The target, large ribosomal subunit protein mL67 (mhr1) of Schizosaccharomyces pombe: MLEKNKYLYIFRHIQTNQVLLSQGNVLKKTALFQLPYPLQKPVAPNGMRPAKLRKDHWVPLLKVEFPNESMFQSVFMQLLNYRKYRSVQPLTSDLLKLPIPVRRRKIMRQEVPNTIADLADILNKEKFPENSVRLQLSDKSDSEYADWPPSVQIDSEEIKLSRGFREKTTVDEAR

The starting antibody Fv: VH: QVTLKESGPTLVKPTQTLTLTCTFSGFSLSTYGVGVAWIRQPPGKALEWLAHIDWDDDKRYYPALKNRLTITKDTSKNQVVLTMTNMDPVDTATYYCARIRTYDHSGWFDYWGQGTLVTVSS VL: EIVLTQSPDFQSVTPKEKVTITCRASQSIGSYIHWYQQKPDQYPKLLIKYASQSFSGVPSRFSGSGSGTDFTLTINSLEAEDAATYYCQQYDSLPLTFGQGTKVEIK

Backbone model:
């Protein structure tokens, strides 16, 4: 494995706004283990839950460039731990009062802001040099979900790739 | 650089209506997951949440005071207004506005104004 | 309405000693508790969110723990500037409620 692992890639589902964390610019099927209900019943043909990874349903949310691989690995593992910690908490009493479809929608809609808040919380606790962490978003307004430390430089250019963090290639055709 | 500041009268007579304005900067109420809350603290006593209004105009009030409270926002002016009717000497307190940030359907008050003491006496 | 009961109401503590403050909820609230510091004549400041997550800029001597009904704020080595009243706050359900406070003084 000689590719640089100093980049964090985060994807968002185009319909549900669920989030997947990735070490690479292409999602792997094993990323689906991050979802809170990866074993929900297979949906009927007209259902809303795919049974397997549909790479065309996942678009870039953000990309982070760290100074080196060691810092990337530390932040990536912490993000996974934040998600795991949140996933084992009981739902709030107020959520439990809602009808199940409404409750599920509210939970999924929080995935993007929760993930961005987790990333910012981790970066605020780390003592990275000023401007040493480059953050690029698909929608710059998403940076408003958190307050960022001086170590983070938010790129003025949004991610413009329609189906990932790389140009469309024969890989997309081979799927 | 997030700041909030309370303004309004500091002396109110019993039965009068109190109107407090929170003016804030460094964030917008159009941003998902943020809101502004009003919390009061009687002298020497604990904090008491009164109301908050969210980015999506959802308004929540402390139930025992619901009939006396109205919270509104003006997103273009970065202002939130609290109106409290029928003031009584027991309502004497320092009134704070604070930013509430939601996370995992819970919320905390991450930035606060300096507070304004409101005295209710004849 | 969820009642938060803090203990003790008051502590006088020698500098550099450990301070432990507890907060007990009247029902299970998961980890949906947050801690504030209020110094004399100042507005409250967020210390700990989500039971155990430190807020930005908070000294490492402050830590939070617990889940369900019993929660603890710990100051491992008390500094002079830590003299304050500490409050827990829940948002498991509305109405949002605060504990009655714990005043910490330097002995």
């Amino acid at each position: 494995m000689l590719e640089k692992n100093k980049y964090l890639y985060i994807f968002r589902h185009i319909q549900t706004n669920q989030v997947l964390l990735s070490q690479g610019n292409v999602l792997k099927k094993t990323a689906l283990f991050q979802l809170p209900y990866p074993l929900q019943k297979p949906v009927a043909p007209n259902g809303m839950r795919p049974a397997k990874l549909r790479k065309d349903h996942w678009v870039p949310l953000l990309k982070v460039e760290f100074p080196n691989e060691s810092m990337f690995q530390s932040v990536f593992m912490q993000l996974l731990n934040y998600r795991k910690y949140r996933s084992v908490q009981p739902l709030t009493s107020d959520l439990l009062k809602l009808p199940i479809p409404v409750r599920r929608r509210k939970i999924m809609r929080q995935e993007v802001p929760n993930t961005i808040a987790d990333l910012a919380d981790i970066l605020n606790k780390e003592k990275f040099p000023e401007n040493s962490v480059r953050l690029q978003l698909s929608d710059k307004s998403d940076s408003e979900y958190a307050d960022w430390p001086p170590s983070v430089q938010i790129d003025s250019e949004e991610i413009k790739l329609s189906r990932g963090f790389r140009e469309k290639t024969t890989v997309d055709e081979a799927r | 650089q997030v700041t909030l500041k309370e303004s309004g009268p500091t002396l109110v007579k019993p039965t009068q209506t109190l109107t407090l304005t929170c003016t804030f900067s460094g964030f917008s109420l159009s941003t998902y997951g943020v809101g502004v809350a009003w919390i009061r603290q009687p002298p020497g006593k604990a904090l008491e949440w009164l109301a908050h209004i969210d980015w999506d105009d959802d308004k929540r009030y402390y139930p025992a005071l619901k009939n006396r409270l109205t919270i509104t926002k003006d997103t273009s002016k970065n202002q939130v207004v609290l109106t409290m009717t029928n003031m009584d000497p027991v309502d004497t307190a320092t009134y704070y506005c604070a930013r509430i940030r939601t996370y995992d359907h819970s919320g905390w008050f991450d930035y606060w104004g300096q507070g304004t003491l409101v005295t209710v006496s004849s | 309405e969820i009642v938060l009961t803090q203990s003790p109401d008051f502590q006088s503590v020698t500098p550099k000693e450990k301070v432990t403050i507890t907060c007990r909820a009247s029902q299970s609230i998961g980890s949906y508790i947050h801690w504030y510091q209020q110094k004399p004549d100042q507005y409250p400041k967020l210390l700990i969110k989500y039971a155990s997550q430190s807020f930005s800029g908070v000294p490492s001597r402050f830590s939070g723990s617990g889940s369900g009904t019993d929660f603890t704020l710990t100051i491992n080595s008390l500094e002079a500037e830590d003299a304050a009243t500490y409050y827990c706050q829940q948002y498991d359900s509305l109405p949002l409620t605060f504990g009655q406070g714990t005043k910490v003084e330097i002995k």

The site took in helices and loops around target Y85–L95, Q110–D121 and E144–D147. The light chain covered most of the first stretch, while CDR-H3 and CDR-H1 reached the other two. Numbering is sequential along each chain; binder residues are marked heavy or light, and all others are the target's. All structures and binding outcomes here were computed, not measured.

## Candidate 1

One would expect heavy R99S + heavy H105W + light L94K to bind far more weakly than the starting design. Originally, heavy R99 formed a salt bridge with D147, heavy H105 lay against L95, K106 and Q110, and the light L94 backbone hydrogen-bonded to D94. Losing the bridge or crowding in a tryptophan could have hurt, but the variant could not be placed reliably on the target.

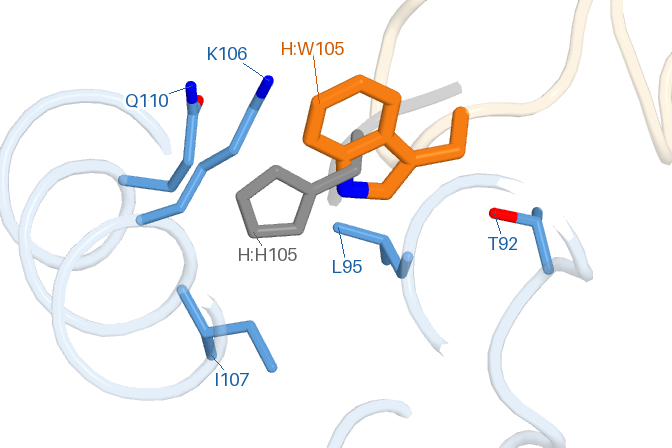
Heavy H105W near target L95, K106 and Q110, with the old side chain gray, the new one orange and target residues blue. The close-ups each come from a single predicted structure, whose polar contacts are dashed; the text follows the consensus of the predictions, so the two can differ.

## Candidate 2

Relative to the starting design, heavy T102W + heavy H105S + heavy W108Y strengthened the predicted association. Heavy S105 traded the histidine's packing for backbone and side-chain hydrogen bonds to Q110, whose amide suits a small polar partner. Neither new aromatic residue made a lasting contact, so the serine is a plausible but unproven cause. All three replacements were kept.

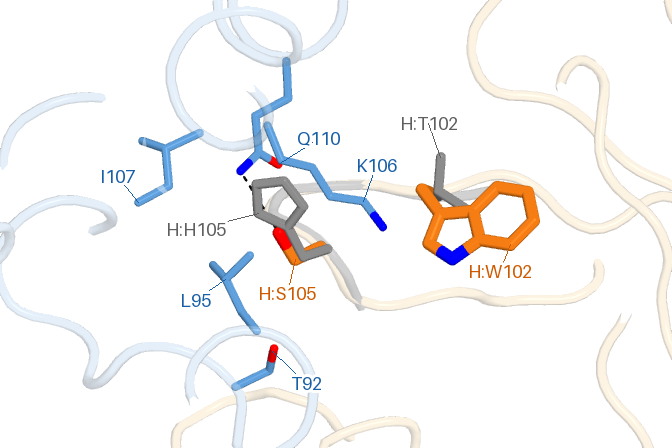
Heavy H105S + heavy T102W, with target L95, K106 and Q110.

## Candidate 3

Introduced into the best design so far, heavy T31K + heavy W102Y severely compromised the modelled affinity. Heavy T31 had packed against and hydrogen-bonded to E144. The longer lysine instead paired with D139 and D142, while heavy Y102 only grazed N114. The binder shifted and light S31 lost its hydrogen bonds to Y85 and Q89, suggesting that the new salt bridges cost the fit elsewhere.

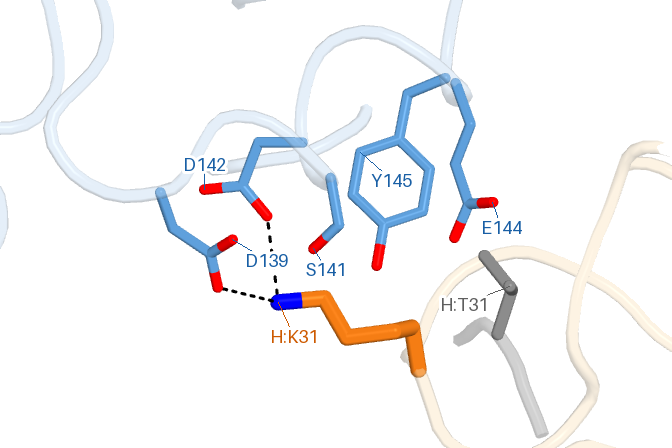
Heavy T31K, with target D139, D142 and E144.

## Candidate 4

Heavy W102Y + heavy Y103W was expected to bind much more weakly than the best design so far. Heavy Y103 had nestled among R86, N114, A117 and D118, hydrogen-bonding to R86 and D118. Tryptophan kept only the D118 bond and lay against Y85 and R86, perhaps too large for the tyrosine's niche. Heavy Y102 again merely brushed N114.

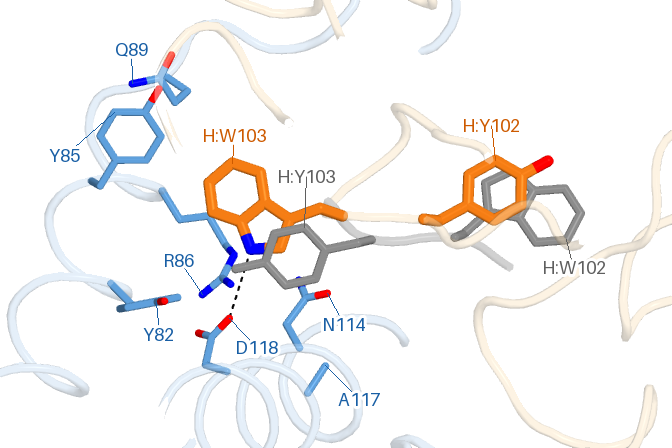
Heavy Y103W + heavy W102Y, with target Y85, R86, N114 and D118.

## Candidate 5

Heavy Y32F + heavy W102Y strengthened the computed association and was carried forward. Heavy F32 touched R109, P113 and Y145 just as tyrosine had, and heavy Y102 had no stable partner, so the contacts left the gain unexplained. Since heavy W102Y was tolerated here, its companions probably caused the previous two losses.

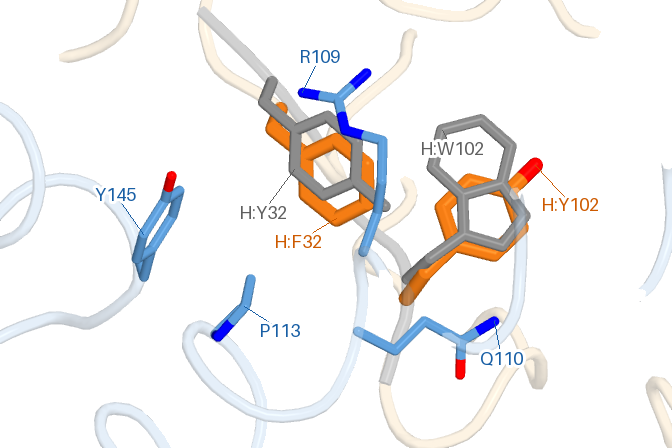
Heavy Y32F + heavy W102Y, with target R109, P113 and Y145.

## Candidate 6

Heavy F32Y + heavy I100L gave a lower predicted affinity than the best design so far. The tyrosine kept P113 and Y145 but lost R109, and heavy position 100 engaged the target with neither side chain. Salt bridges appeared elsewhere as hydrogen bonds disappeared, leaving no single clear cause.

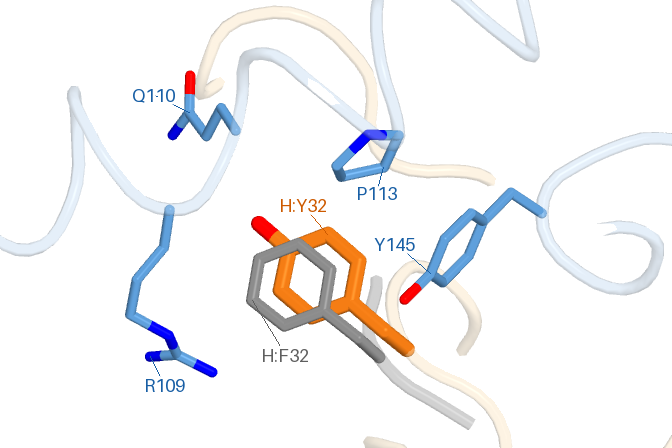
Heavy F32Y, with target R109, P113 and Y145.

## Candidate 7

One would expect heavy F32W to bind far less tightly than the best design so far. The indole retained R109 and P113 but exchanged Y145 for Q110, and light Y32 stopped packing against P90. As the only replacement, tryptophan accounted for the loss, probably because a single ring fits better beside P113 and Y145.

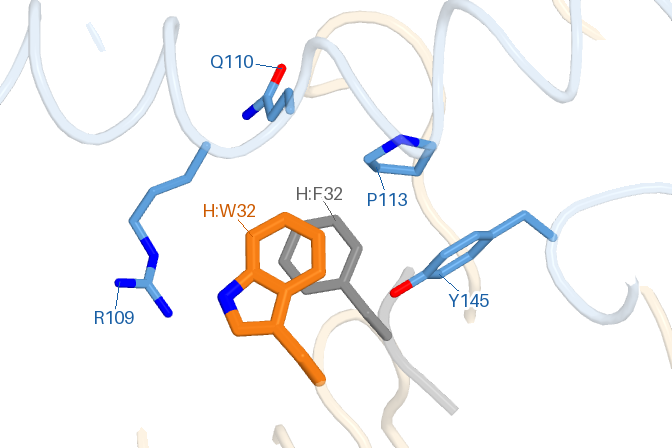
Heavy F32W, with target R109, Q110, P113 and Y145.

## Candidate 8

Relative to the best design so far, heavy F32Y + heavy H52L weakened the modelled association. This time tyrosine preserved all of phenylalanine's partners, so losing R109 could not be a general explanation. Heavy L52 made no persistent contact, but light S31 and light Y50 lost interactions with Y85, which may have mattered more.

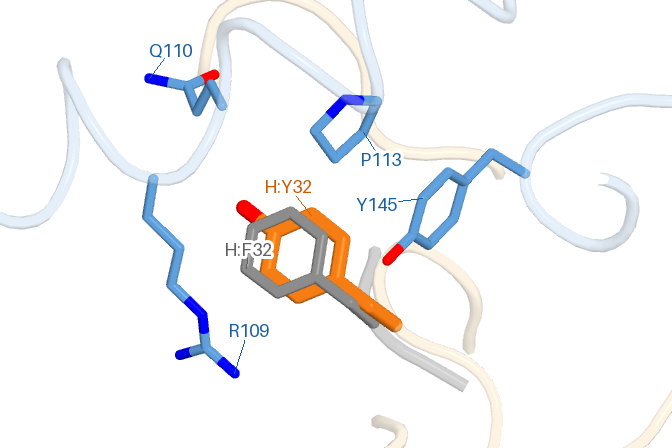
Heavy F32Y beside target R109, P113 and Y145.

## Candidate 9

With heavy F32Y + heavy I100V, the computed affinity fell below that of the best design so far. The ring lost R109, and the valine, like isoleucine, had no steady target partner. New salt bridges from heavy R101 to D147 and light K49 to D121 apparently did not offset contacts lost at E144, Q89 and Y85.

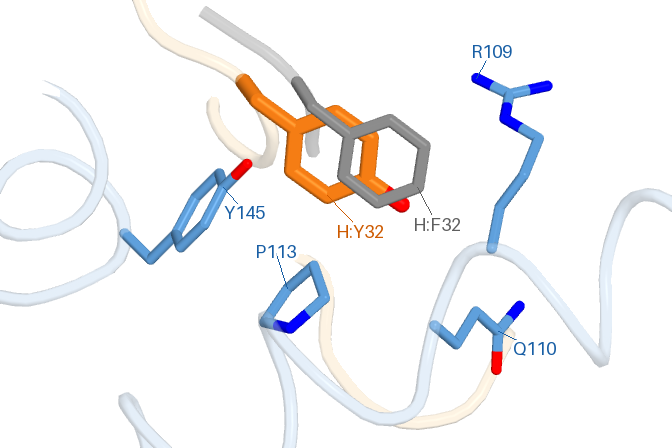
Heavy F32Y near target R109, P113 and Y145.

## Candidate 10

Heavy F32Y + light S31Y + light F55I was expected to bind slightly more tightly than the best design so far, and all three were kept. Light Y31 replaced serine's hydrogen bonds to Y85 and Q89 with a broad ring packed against both, while light I55 just grazed K125. Heavy Y32 lost R109, and the bridges to D147 and D121 reappeared. Those changes had also accompanied losses, so the light-chain pair more likely supplied the small gain.

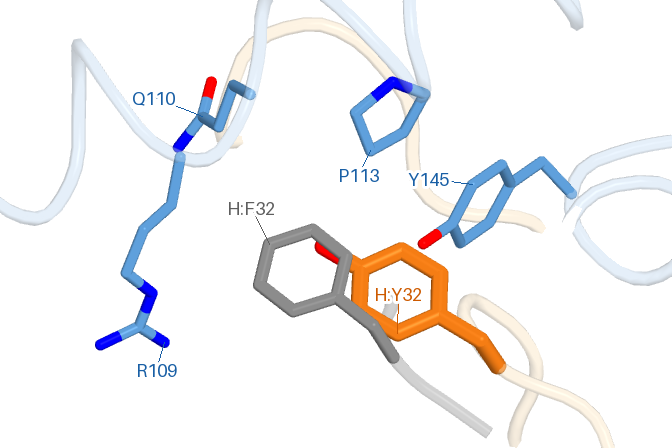
Heavy F32Y, with target R109, Q110, P113 and Y145.

## Candidate 11

Against the new best design so far, light Y31S + light I55Y weakened the predicted association. Serine recovered its hydrogen bonds to Y85 and Q89, light Y55 found no stable contact, and light S54 lost a hydrogen bond to K125. Ring packing may be worth more here than hydrogen bonds that compete with water, although either replacement could have been responsible.

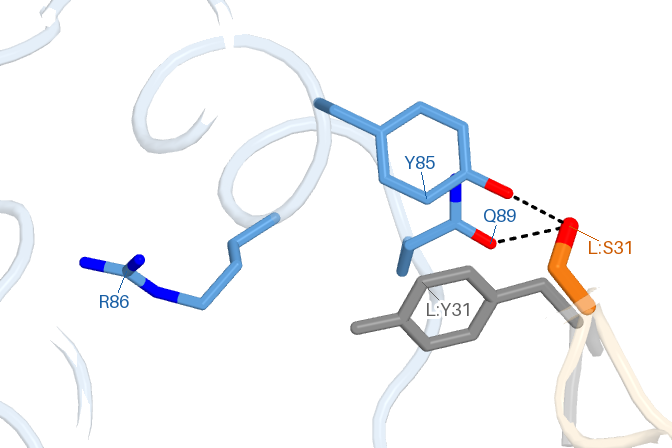
Light Y31S, with target Y85, R86 and Q89.

## Candidate 12

Introduced into the best design so far, heavy Y102F + light Y31S + light I55F reduced the modelled affinity. Neither phenylalanine engaged the target steadily. Light S31 bonded to Y85 and Q89 again, but light S52 and light Q53 let go of Y85, and light Y32 of L91. The reverted pair may therefore have been supporting neighbouring contacts.

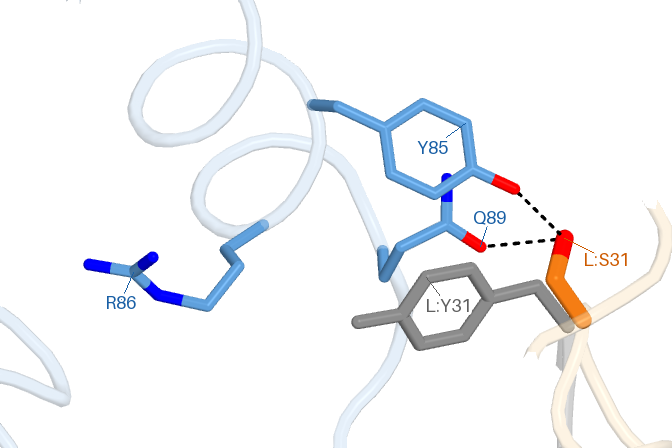
Light Y31S beside target Y85, R86 and Q89.

## Candidate 13

One would expect light Q53W + light S56T + light D92P to bind much more weakly than the best design so far. Light D92 had made a hydrogen-bond network with S93 and D94. Proline, lacking both a carboxylate and a backbone NH, kept only part of it. Light W53 lay against Y82 instead of Y85, and light T56 kept the hydrogen bond to N124 but not the packing. Any of these could have contributed.

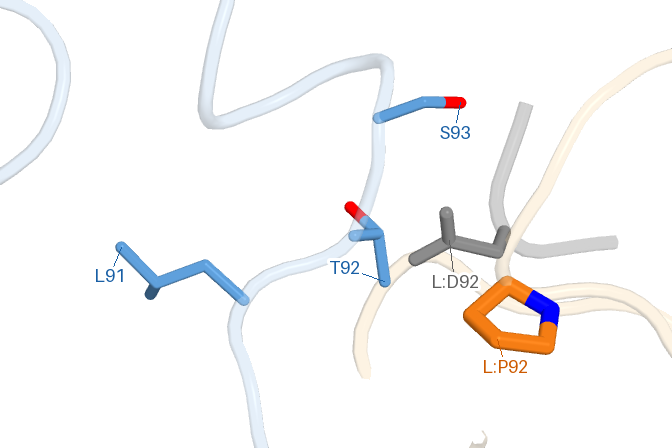
Light D92P, with target L91, T92 and S93.

## Candidate 14

Relative to the best design so far, heavy Y103F + light Y31S + light I55F greatly weakened the computed association. No trustworthy arrangement of the complex emerged. Phenylalanine lacks the hydroxyl with which heavy Y103 could bond to R86 and D118. Because the same light-chain reversions accompanied a smaller loss in candidate 12, that hydroxyl was probably important.

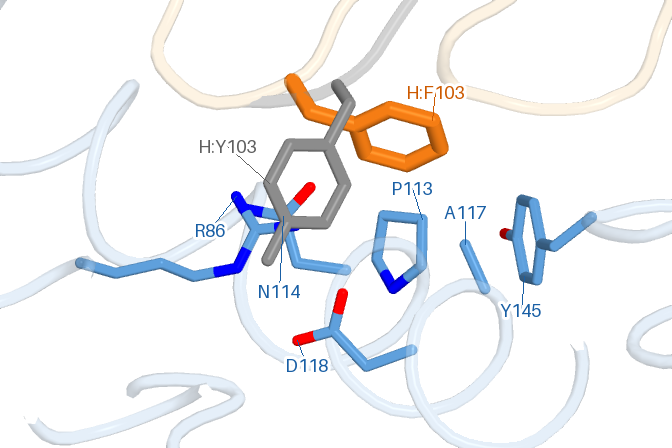
Heavy Y103F, with target R86, N114, A117 and D118.

## Candidate 15

Heavy D54Y + light Y31S + light I55F gave a poorer predicted affinity than the best design so far. Neither heavy Y54 nor light F55 held a target contact. Light S31 regained its hydrogen bonds, but neighbouring contacts with Y85 and L91 vanished as in candidate 12, again suggesting that the reversions were costly. Heavy Y102 newly reached Q110, apparently without compensating.

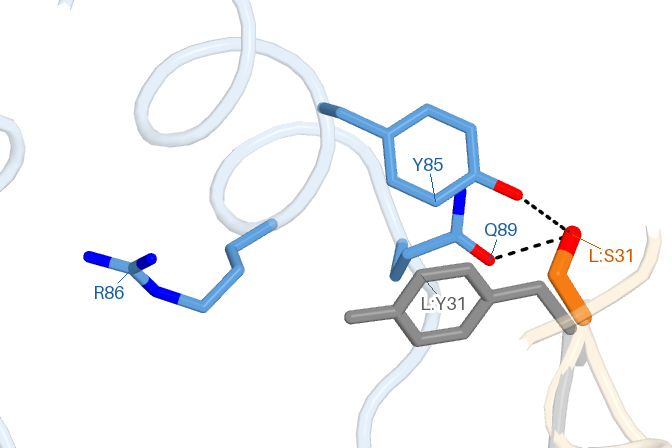
Light Y31S near target Y85, R86 and Q89.

## What the target wants

Candidate 10 was the overall best, predicted to bind far better than the start and with a confidently modelled interface. Its net replacements were heavy T102Y + heavy H105S + heavy W108Y + light S31Y + light F55I.

Its sequence: VH: QVTLKESGPTLVKPTQTLTLTCTFSGFSLSTYGVGVAWIRQPPGKALEWLAHIDWDDDKRYYPALKNRLTITKDTSKNQVVLTMTNMDPVDTATYYCARIRYYDSSGYFDYWGQGTLVTVSS VL: EIVLTQSPDFQSVTPKEKVTITCRASQSIGYYIHWYQQKPDQYPKLLIKYASQSISGVPSRFSGSGSGTDFTLTINSLEAEDAATYYCQQYDSLPLTFGQGTKVEIK

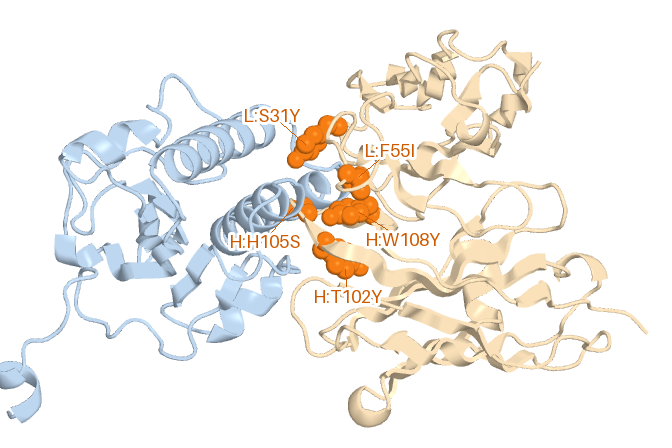
The final complex, with the target pale blue, the binder pale orange and side chains that differ from the start as orange spheres.

On the heavy chain, the predictions favor tyrosine at 103, bonded to R86 and D118, and a single aromatic ring at 32 against P113 and Y145, where phenylalanine may have an edge. They also favor designs with small polar residues at heavy 105 and 31, facing Q110 and E144 respectively, and arginines at heavy 99 and 101 beside D147.

On the light chain, they lean toward tyrosine at 31 against Y85 and Q89, together with isoleucine at 55, and toward keeping aspartate at 92 against S93. Most of these preferences are inferred from grouped replacements.

The clearest thing to avoid is tryptophan at heavy 32. Tryptophan or phenylalanine at heavy 103, lysine at heavy 31 and proline at light 92 also accompanied large predicted losses, and extra salt bridges did not reliably make up for a disturbed fit.